A nanobody against a HIT domain-containing protein from Actinomycetes

Target sequence: MLVDGCVFCQIVARRAPAQIIHEWPDALAIVPLQPVAPGHLLVLPVQHVRDFMADPAVTAAVALRAAEIAHRPCNLIASAGGAATQTVWHLHLHVVPRRSGDGLALPWSGSPEPAPAGGEEPDHG

Starting nanobody (VHH): EVQLVESGGGVVQPGGSLRLSCVASRITLGESNNAWYRQTPGNQRDWLATILRSGNTYYADSVKGRFTVSRDNAKNTVYLQMNSLRPEDTALYYCRDLTGNYWGQGTLVTVSS

Here is the predicted structure of the unmutated complex.
Amino acid sequence: MLVDGCVFCQIVARRAPAQIIHEWPDALAIVPLQPVAPGHLLVLPVQHVRDFMADPAVTAAVALRAAEIAHRPCNLIASAGGAATQTVWHLHLHVVPRRSGDGLALPWSGSPEPAPAGGEEPDHG
Amino acid sequence: EVQLVESGGGVVQPGGSLRLSCVASRITLGESNNAWYRQTPGNQRDWLATILRSGNTYYADSVKGRFTVSRDNAKNTVYLQMNSLRPEDTALYYCRDLTGNYWGQGTLVTVSS
Repeated sequence: MLVDGCVFCQIVARRAPAQIIHEWPDALAIVPLQPVAPGHLLVLPVQHVRDFMADPAVTAAVALRAAEIAHRPCNLIASAGGAATQTVWHLHLHVVPRRSGDGLALPWSGSPEPAPAGGEEPDHG
Repeated sequence: EVQLVESGGGVVQPGGSLRLSCVASRITLGESNNAWYRQTPGNQRDWLATILRSGNTYYADSVKGRFTVSRDNAKNTVYLQMNSLRPEDTALYYCRDLTGNYWGQGTLVTVSS
């Protein structure tokens, strides 16, 4: 079911432009407008669901599709709610390719501030 | 009506090469996202490669390093260069315009000694 205020629904219906990599019967892979890394993709269901908790069966299908298209090494990230940075209320999974030294932070990987000149990162040996 | 026509399929030995072509009418391929797919005897249609309007390319793991997608905007044609072909590459190969969601009719590739 299309939702008129949802940009992802409009992309699925081909009523809004997107850089579409691939479409399955139940999902779509697109390049985000502002990728954070080369190869960054969004995988989203054709069906409109708000987030990864709203319909777990849809989430499972989208995760399967994300796993089919992703290349190692990468992170698979889903966000639910504005505090988690969700801005489009249609489920989408980020496939974020990773490389050593790429500078992309994860919740457990460090400080949000830039490393100070001569700053001491945790010494892991 | 939009038409996509694949060509270049045929019989080739393992380790050989083929170049497939997809010529479009009534749409401009350089302004769209174009992809190649194949359908194996198990009746699965598998994604292989995509070239975006920008020219950026993406590949399935099974063909990365062996297949190359490219586009010639002057000829309104998308290509799939297939190298190091294996018997498991035997399939019906389709091009697809993802922007308008159009499919071609397919061209058969057989990899056999």

Numbering runs sequentially along each chain, without an antibody scheme, and residues belong to the nanobody unless assigned to the target. Every structure and outcome here is computed, and none is measured.

The site centres on a target strand carrying Ile21, His22 and Glu23, and on the preceding loop with Arg14, Ala18, Gln19 and Ile20. The nanobody's Trp47, Thr50, Leu52, Tyr58 and Leu98 gather around target Ile21. Framework residue Tyr37 hydrogen-bonds to target His22, while Asp61 and the Tyr59 backbone bond to target His71. Each mutant is compared with the reference, the best design so far, which is initially the starting nanobody.

1. Leu52→Ser appears to impair predicted binding severely. In the reference, this CDR2 leucine rests against target Gln19 and Ile21. Serine is short and polar and probably cannot cover the same surface, although the mutant has no reliable pose to inspect. Leucine stays.

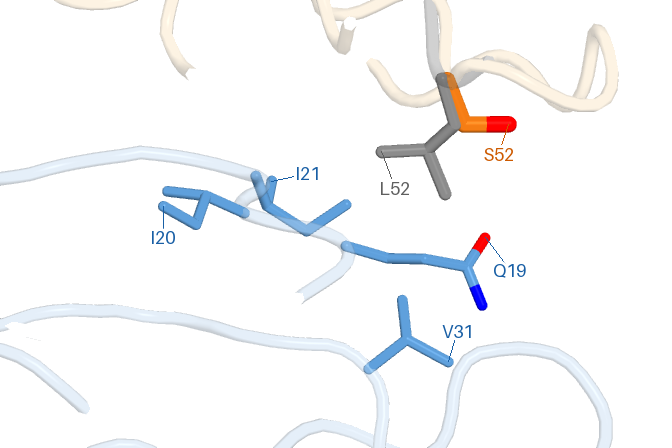
Leu52→Ser laid onto the reference pose, with the old side chain gray, the new one orange, and target Gln19, Ile20, Ile21 and Val31 blue. Only one of the repeated predictions is pictured each time, with dashes for its possible hydrogen bonds; the text follows the consensus of the predictions, so the two can differ.

2. The binder with Leu52→Asn is expected to bind far less avidly than the reference. Asparagine is close to leucine in size, but it would put an amide against the hydrocarbon of target Ile21. No dependable pose emerges, suggesting that size alone is insufficient here.

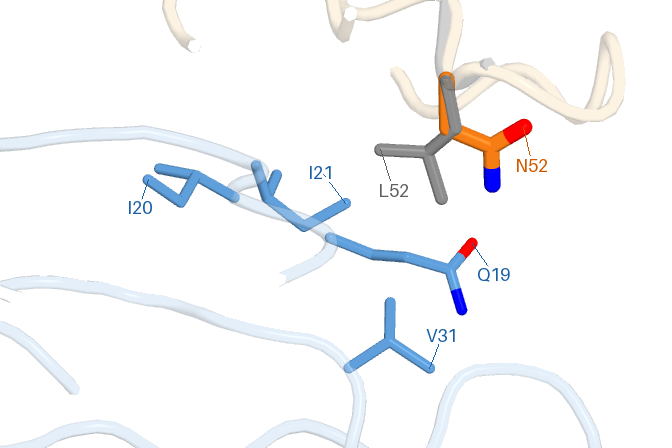
Leu52→Asn on the reference pose, beside target Gln19, Ile21 and Val31.

3. The modelled interaction of the Asn101→Arg mutant gains strength over the reference. In CDR3, Asn101 only leans on target Arg14. The longer arginine keeps that contact and adds a salt bridge to target Glu23 and a hydrogen bond to the backbone of target Val12. These seem to outweigh both the like charge of target Arg14 and the loss of Arg96's bond to the target Glu23 backbone. Arg101 is carried forward.

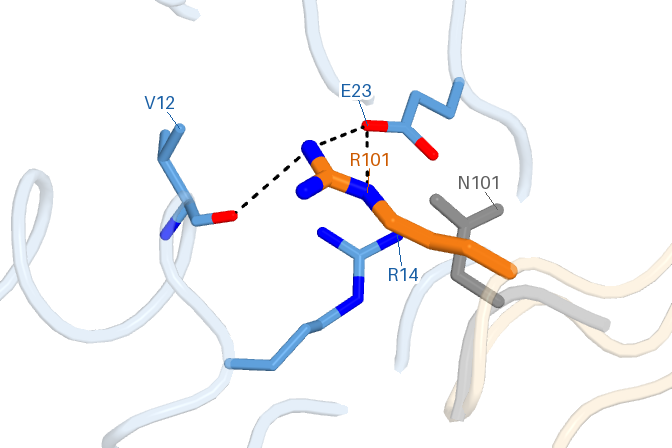
Asn101→Arg with target Val12, Arg14 and Glu23.

4. Our model suggests that Leu98→Phe greatly hinders recognition of the target. Leu98, in CDR3, lies against target Ile20, Ile21 and His22, and its backbone bonds to target Arg14. The mutant cannot be placed with confidence, perhaps because the rigid ring is too bulky among its present neighbours. The reference is unchanged.

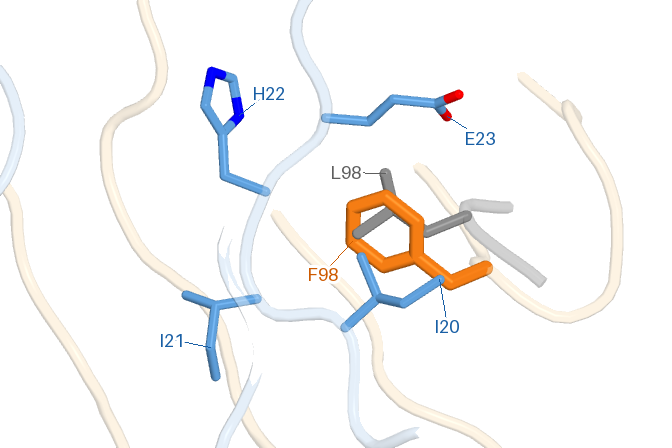
Leu98→Phe with target Ile20, Ile21, His22 and Glu23.

5. Arg101→Met appears to weaken predicted binding sharply. Methionine is long but uncharged, and cannot reproduce arginine's polar links to target Glu23 and Val12. That may be only part of the explanation, since the original asparagine lacks those links too and still gives a defined pose, which this mutant does not.

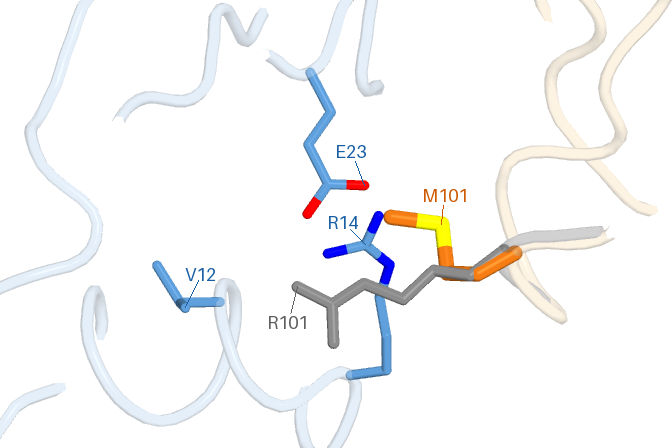
Arg101→Met on the reference pose, near target Val12, Arg14 and Glu23.

6. With Leu52→Met, the binder is predicted to hold the target much less avidly than the reference does. Methionine preserves hydrophobic character beside target Gln19 and Ile21, yet the complex is poorly defined. A flexible, unbranched chain may fit this surface less well than compact leucine.

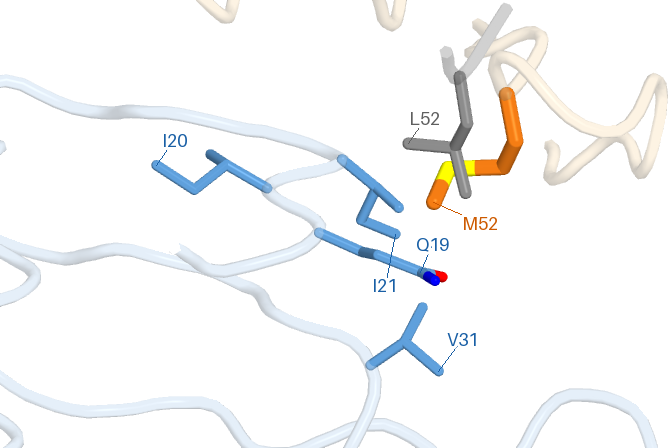
Leu52→Met with target Gln19, Ile21 and Val31.

7. The computed interaction of the Leu52→Tyr mutant loses much of its strength against the reference. No trustworthy pose is found. A large aromatic ring plausibly overfills the space where leucine meets target Gln19 and Ile21, and the mutation is dropped.

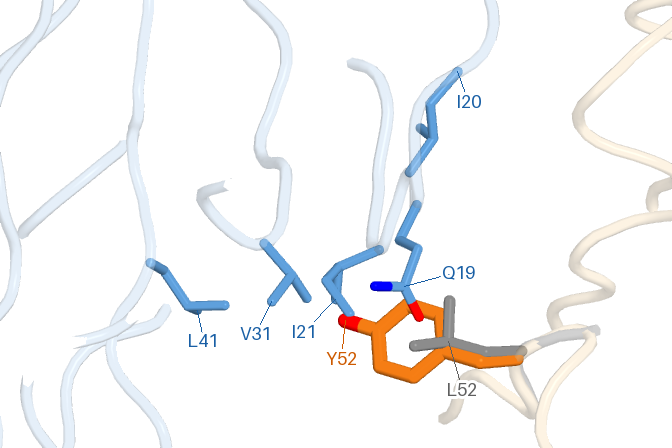
Leu52→Tyr on the reference pose, near target Gln19, Ile21, Val31 and Leu41.

8. Our model suggests that Leu52→Ile enhances recognition of the target. Isoleucine keeps the contact with target Gln19 and gives up the one with target Ile21, while the backbone of neighbouring Arg53 gains a hydrogen bond to target Gln19. Moving the branch closer to the backbone, at unchanged volume, may let CDR2 settle more favourably. Ile52 joins Arg101 in the reference.

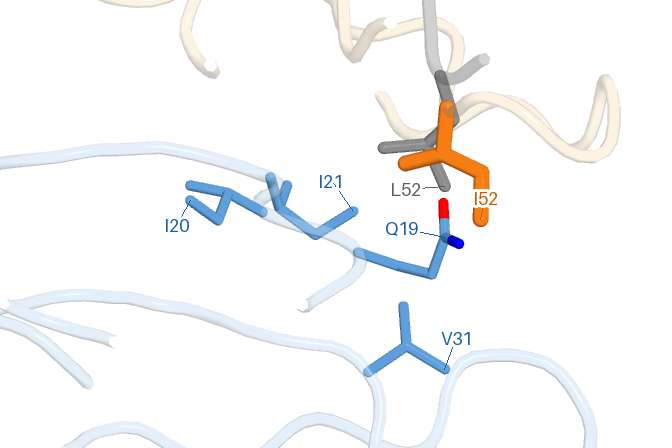
Leu52→Ile with target Gln19, Ile20, Ile21 and Val31.

9. Thr50→Trp appears to impair modelled binding heavily. This CDR2 threonine both touches target Ile21 and hydrogen-bonds to its backbone. Tryptophan removes the hydroxyl and probably cannot fit so close to the strand. The mutant's placement is uncertain, and threonine stays.

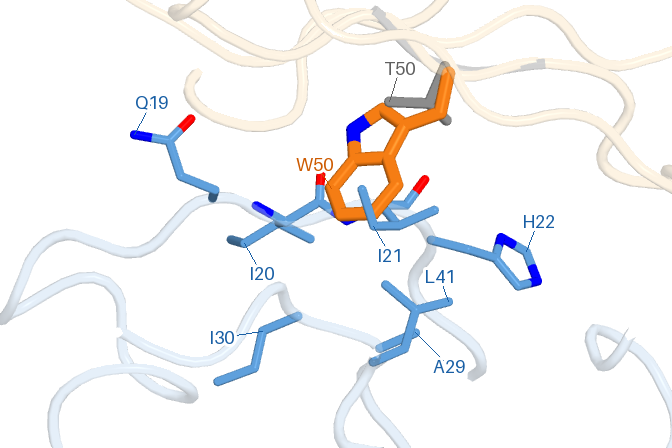
Thr50→Trp on the reference pose, near target Ile20, Ile21, His22 and Leu41.

10. The binder with Asn33→Ser, Arg53→Ser and Leu98→Phe is expected to bind more avidly than the reference. In CDR1, Asn33 bonds to the backbone of target Ala18 and touches target Gln19 and Ile20, whereas Ser33 bonds to the target Ile20 backbone. Ser53 keeps the backbone bond to target Gln19 and adds one through its side chain. Phe98 makes the same contacts as leucine. Elsewhere, Ile52 reaches target Val31, and Arg96 comes near the like charge of target Arg14. Given mutant 4, the ring's fit seems to depend on its surroundings, perhaps on a smaller residue 33. All three mutations are carried forward, with their separate contributions unresolved here.

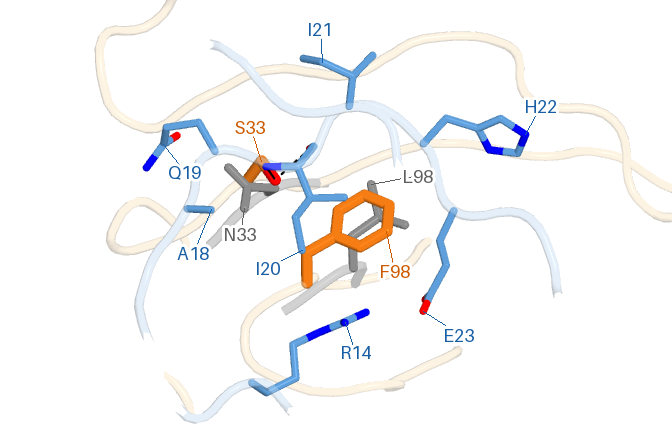
Leu98→Phe and Asn33→Ser with target Arg14 and Ala18 through Glu23.

11. The predicted interaction of the Ser33→Ala, Arg96→Gly and Arg101→Tyr mutant is far weaker than that of the reference. Ala33 and Gly96 make no lasting contact, so the bond to target Ile20 and one salt bridge to target Glu23 disappear. Tyr101 forfeits the other bridge. The nanobody adopts a different pose, in which Tyr101 meets target Val31, Pro38 and Gly39 and bonds to the target His40 backbone. Losing several polar anchors together probably permits the shift.

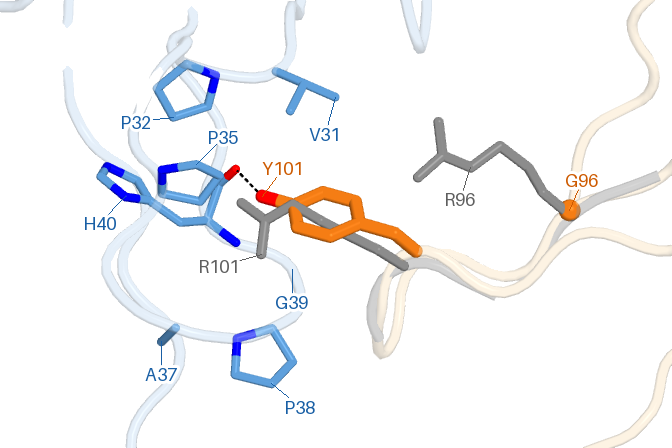
Arg101→Tyr and Arg96→Gly, with the reference laid onto the mutant's pose, near target Val31, Pro38, Gly39 and His40.

12. Our model suggests that Ser32→Gly strongly hinders recognition. Ser32 only grazes target Ala18 and Gln19, so its contacts do not explain why a reliable pose is lost. Glycine may loosen CDR1 next to Ser33.

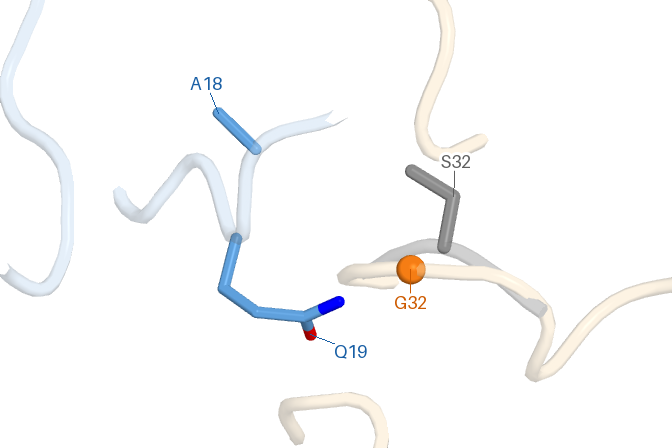
Ser32→Gly on the reference pose, beside target Ala18 and Gln19.

13. Together, Thr50→Val, Ser53→Gln and Gly100→Asn appear to impair predicted binding severely. Valine has threonine's shape but no hydroxyl for the target Ile21 backbone. Glutamine may be too long to repeat serine's bond to target Gln19, and asparagine adds bulk where CDR3 just brushes target Arg14. The pose is unresolved, and no single mutation can be blamed.

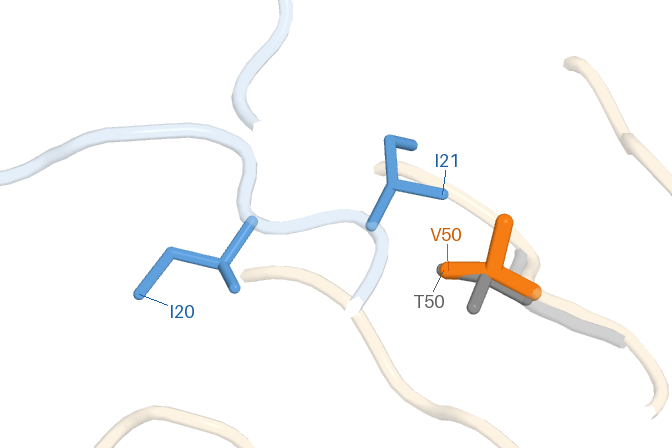
Thr50→Val on the reference pose, beside target Ile20 and Ile21.

14. The binder with Tyr58→Asn, Tyr59→Leu and Arg96→Met is expected to bind far less avidly than the reference. It gives up the CDR2 ring that covers target Ile21, Val31 and Leu41, along with a charge that pairs with target Glu23. Tyr59 bonds to target His71 through its backbone, which leucine could in principle also do. No convincing complex forms, and the three effects cannot be separated.

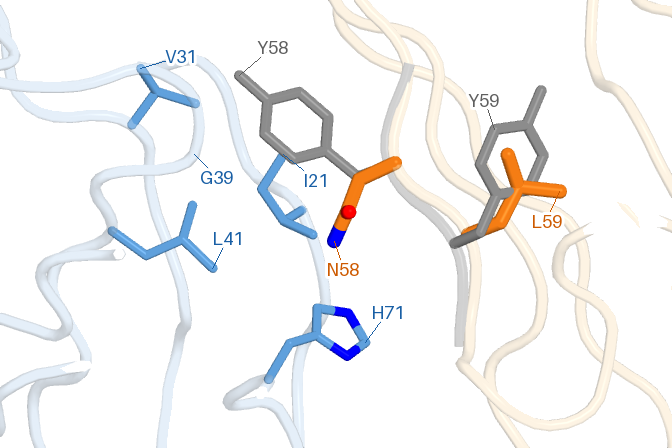
Tyr58→Asn and Tyr59→Leu on the reference pose, near target Ile21, Val31, Leu41 and His71.

15. The modelled interaction of the Ser53→Arg, Phe98→Leu and Arg101→Asn mutant loses strength against the reference. All three mutations restore starting residues. Arg53 touches target Gln19 and keeps the backbone bond but lacks serine's side-chain bond, while Leu98 retains the contacts of phenylalanine. Asn101 hardly reaches target Arg14 and Glu23 and makes no bond to target Val12, and Ile52 leaves target Val31. The missing polar links are a likely cause, and the reference stands.

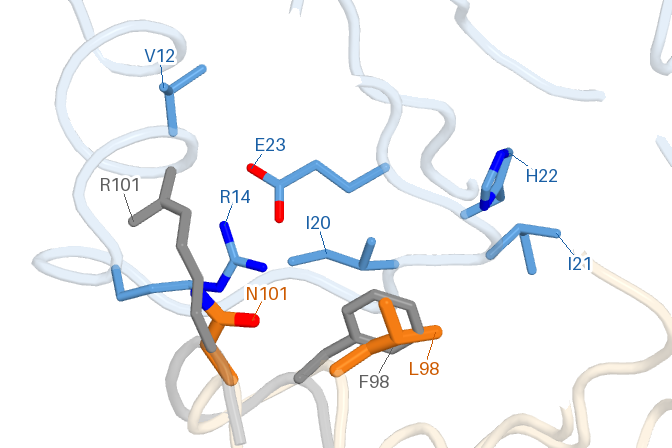
Phe98→Leu and Arg101→Asn with target Val12, Arg14 and Ile20 through Glu23.

16. Our model suggests that Phe98→Gln greatly hinders recognition. Glutamine still touches target Ile20 and gains a bond to the target Ile21 backbone, but loses the packing against target Ile21 and His22. The backbone bond to target Arg14 passes from residue 98 to Thr99, and Arg101 lets go of target Val12. A new hydrogen bond seems poor compensation for hydrophobic coverage here.

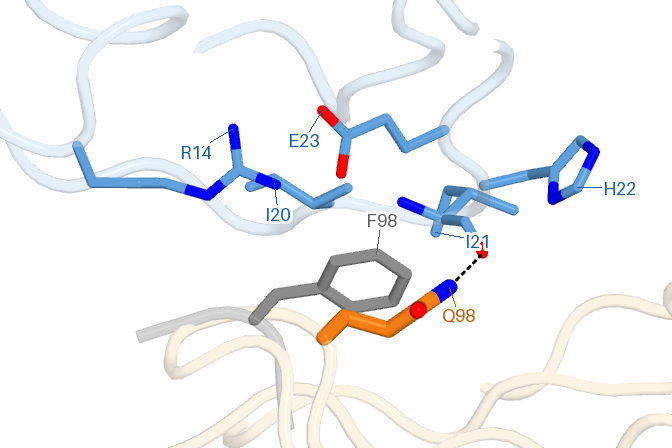
Phe98→Gln with target Arg14, Ile20, Ile21 and His22.

17. Ser33→Asn appears to reduce predicted binding sharply. Asparagine returns to the target Ala18 backbone and touches target Gln19 and Ile20, while the bond to the target Ile20 backbone and Ile52's contact with target Val31 are lost. This single reversal shows that Ser33 matters in the reference. As in mutant 4, Asn33 is paired with Phe98, and the two may crowd each other around target Ile20.

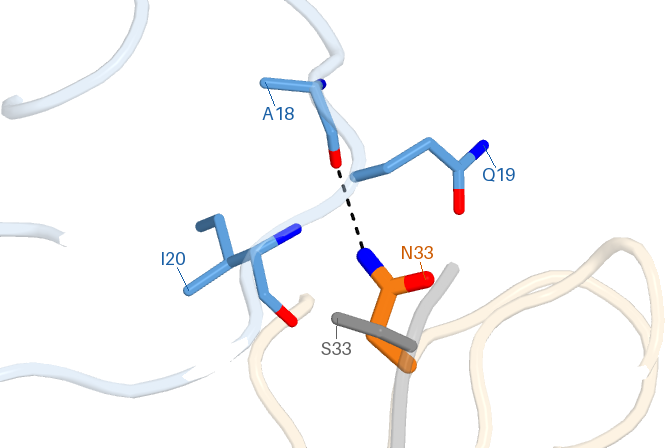
Ser33→Asn with target Ala18, Gln19 and Ile20.

18. The binder with Glu31→Met, Arg96→His and Gly100→Leu is predicted to bind much less avidly than the reference. Glu31, in CDR1, only skims target Gln19, as Gly100 does target Arg14. Histidine, shorter and mostly neutral, is unlikely to preserve Arg96's salt bridge to target Glu23. With no reliable pose, the two new hydrophobic side chains remain possible causes too.

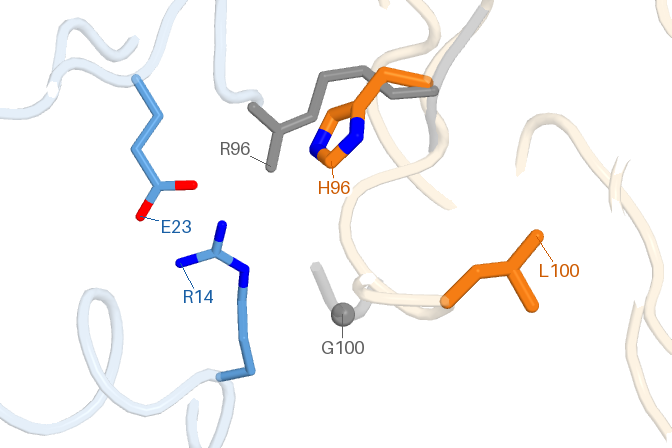
Arg96→His and Gly100→Leu on the reference pose, near target Arg14 and Glu23.

The best design overall is mutant 10, which carries Asn33→Ser, Leu52→Ile, Arg53→Ser, Leu98→Phe and Asn101→Arg. Its predicted binding is far better than that of the starting nanobody, and its interface is modelled with moderate confidence.

Final sequence: EVQLVESGGGVVQPGGSLRLSCVASRITLGESSNAWYRQTPGNQRDWLATIISSGNTYYADSVKGRFTVSRDNAKNTVYLQMNSLRPEDTALYYCRDFTGRYWGQGTLVTVSS

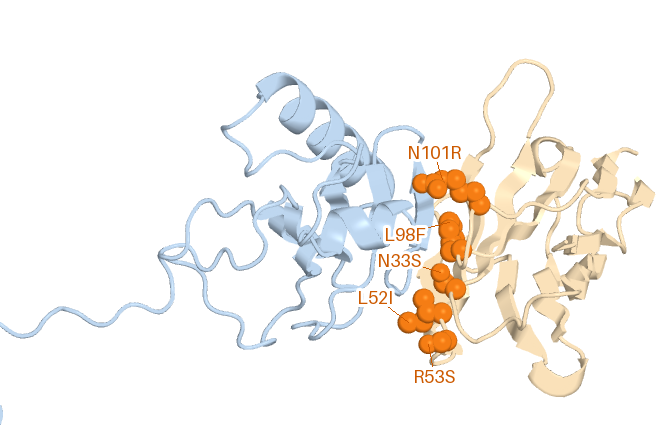
The whole final complex, with the target pale blue, the binder pale orange, and side chains that differ from the start as orange spheres.

The predictions favour a hydrophobic cover over target Ile21 and its neighbours, supplied by Trp47, Tyr58 and Phe98. Position 98 does well with phenylalanine when Ser33 accompanies it, although leucine makes the same contacts. Position 52 prefers a branched aliphatic side chain, with isoleucine ahead of leucine.

Around this core, the predictions favour small hydroxyl residues: Ser33 and Thr50 bond to the target backbone at Ile20 and Ile21, and Ser53 bonds to target Gln19. Arg101 reaches target Glu23 and Val12 despite the nearby positive charge. Arg96 shares the pairing with target Glu23, though it is never mutated alone. Framework residues Tyr37, Trp47 and Asp61 contact the target in both the starting and final designs but remain untested.

The changes to avoid, by these predictions, are polar, unbranched or aromatic residues at 52, a bulky ring at 50, glutamine at 98, glycine at 32, an uncharged replacement for Arg101, and Asn33 combined with Phe98.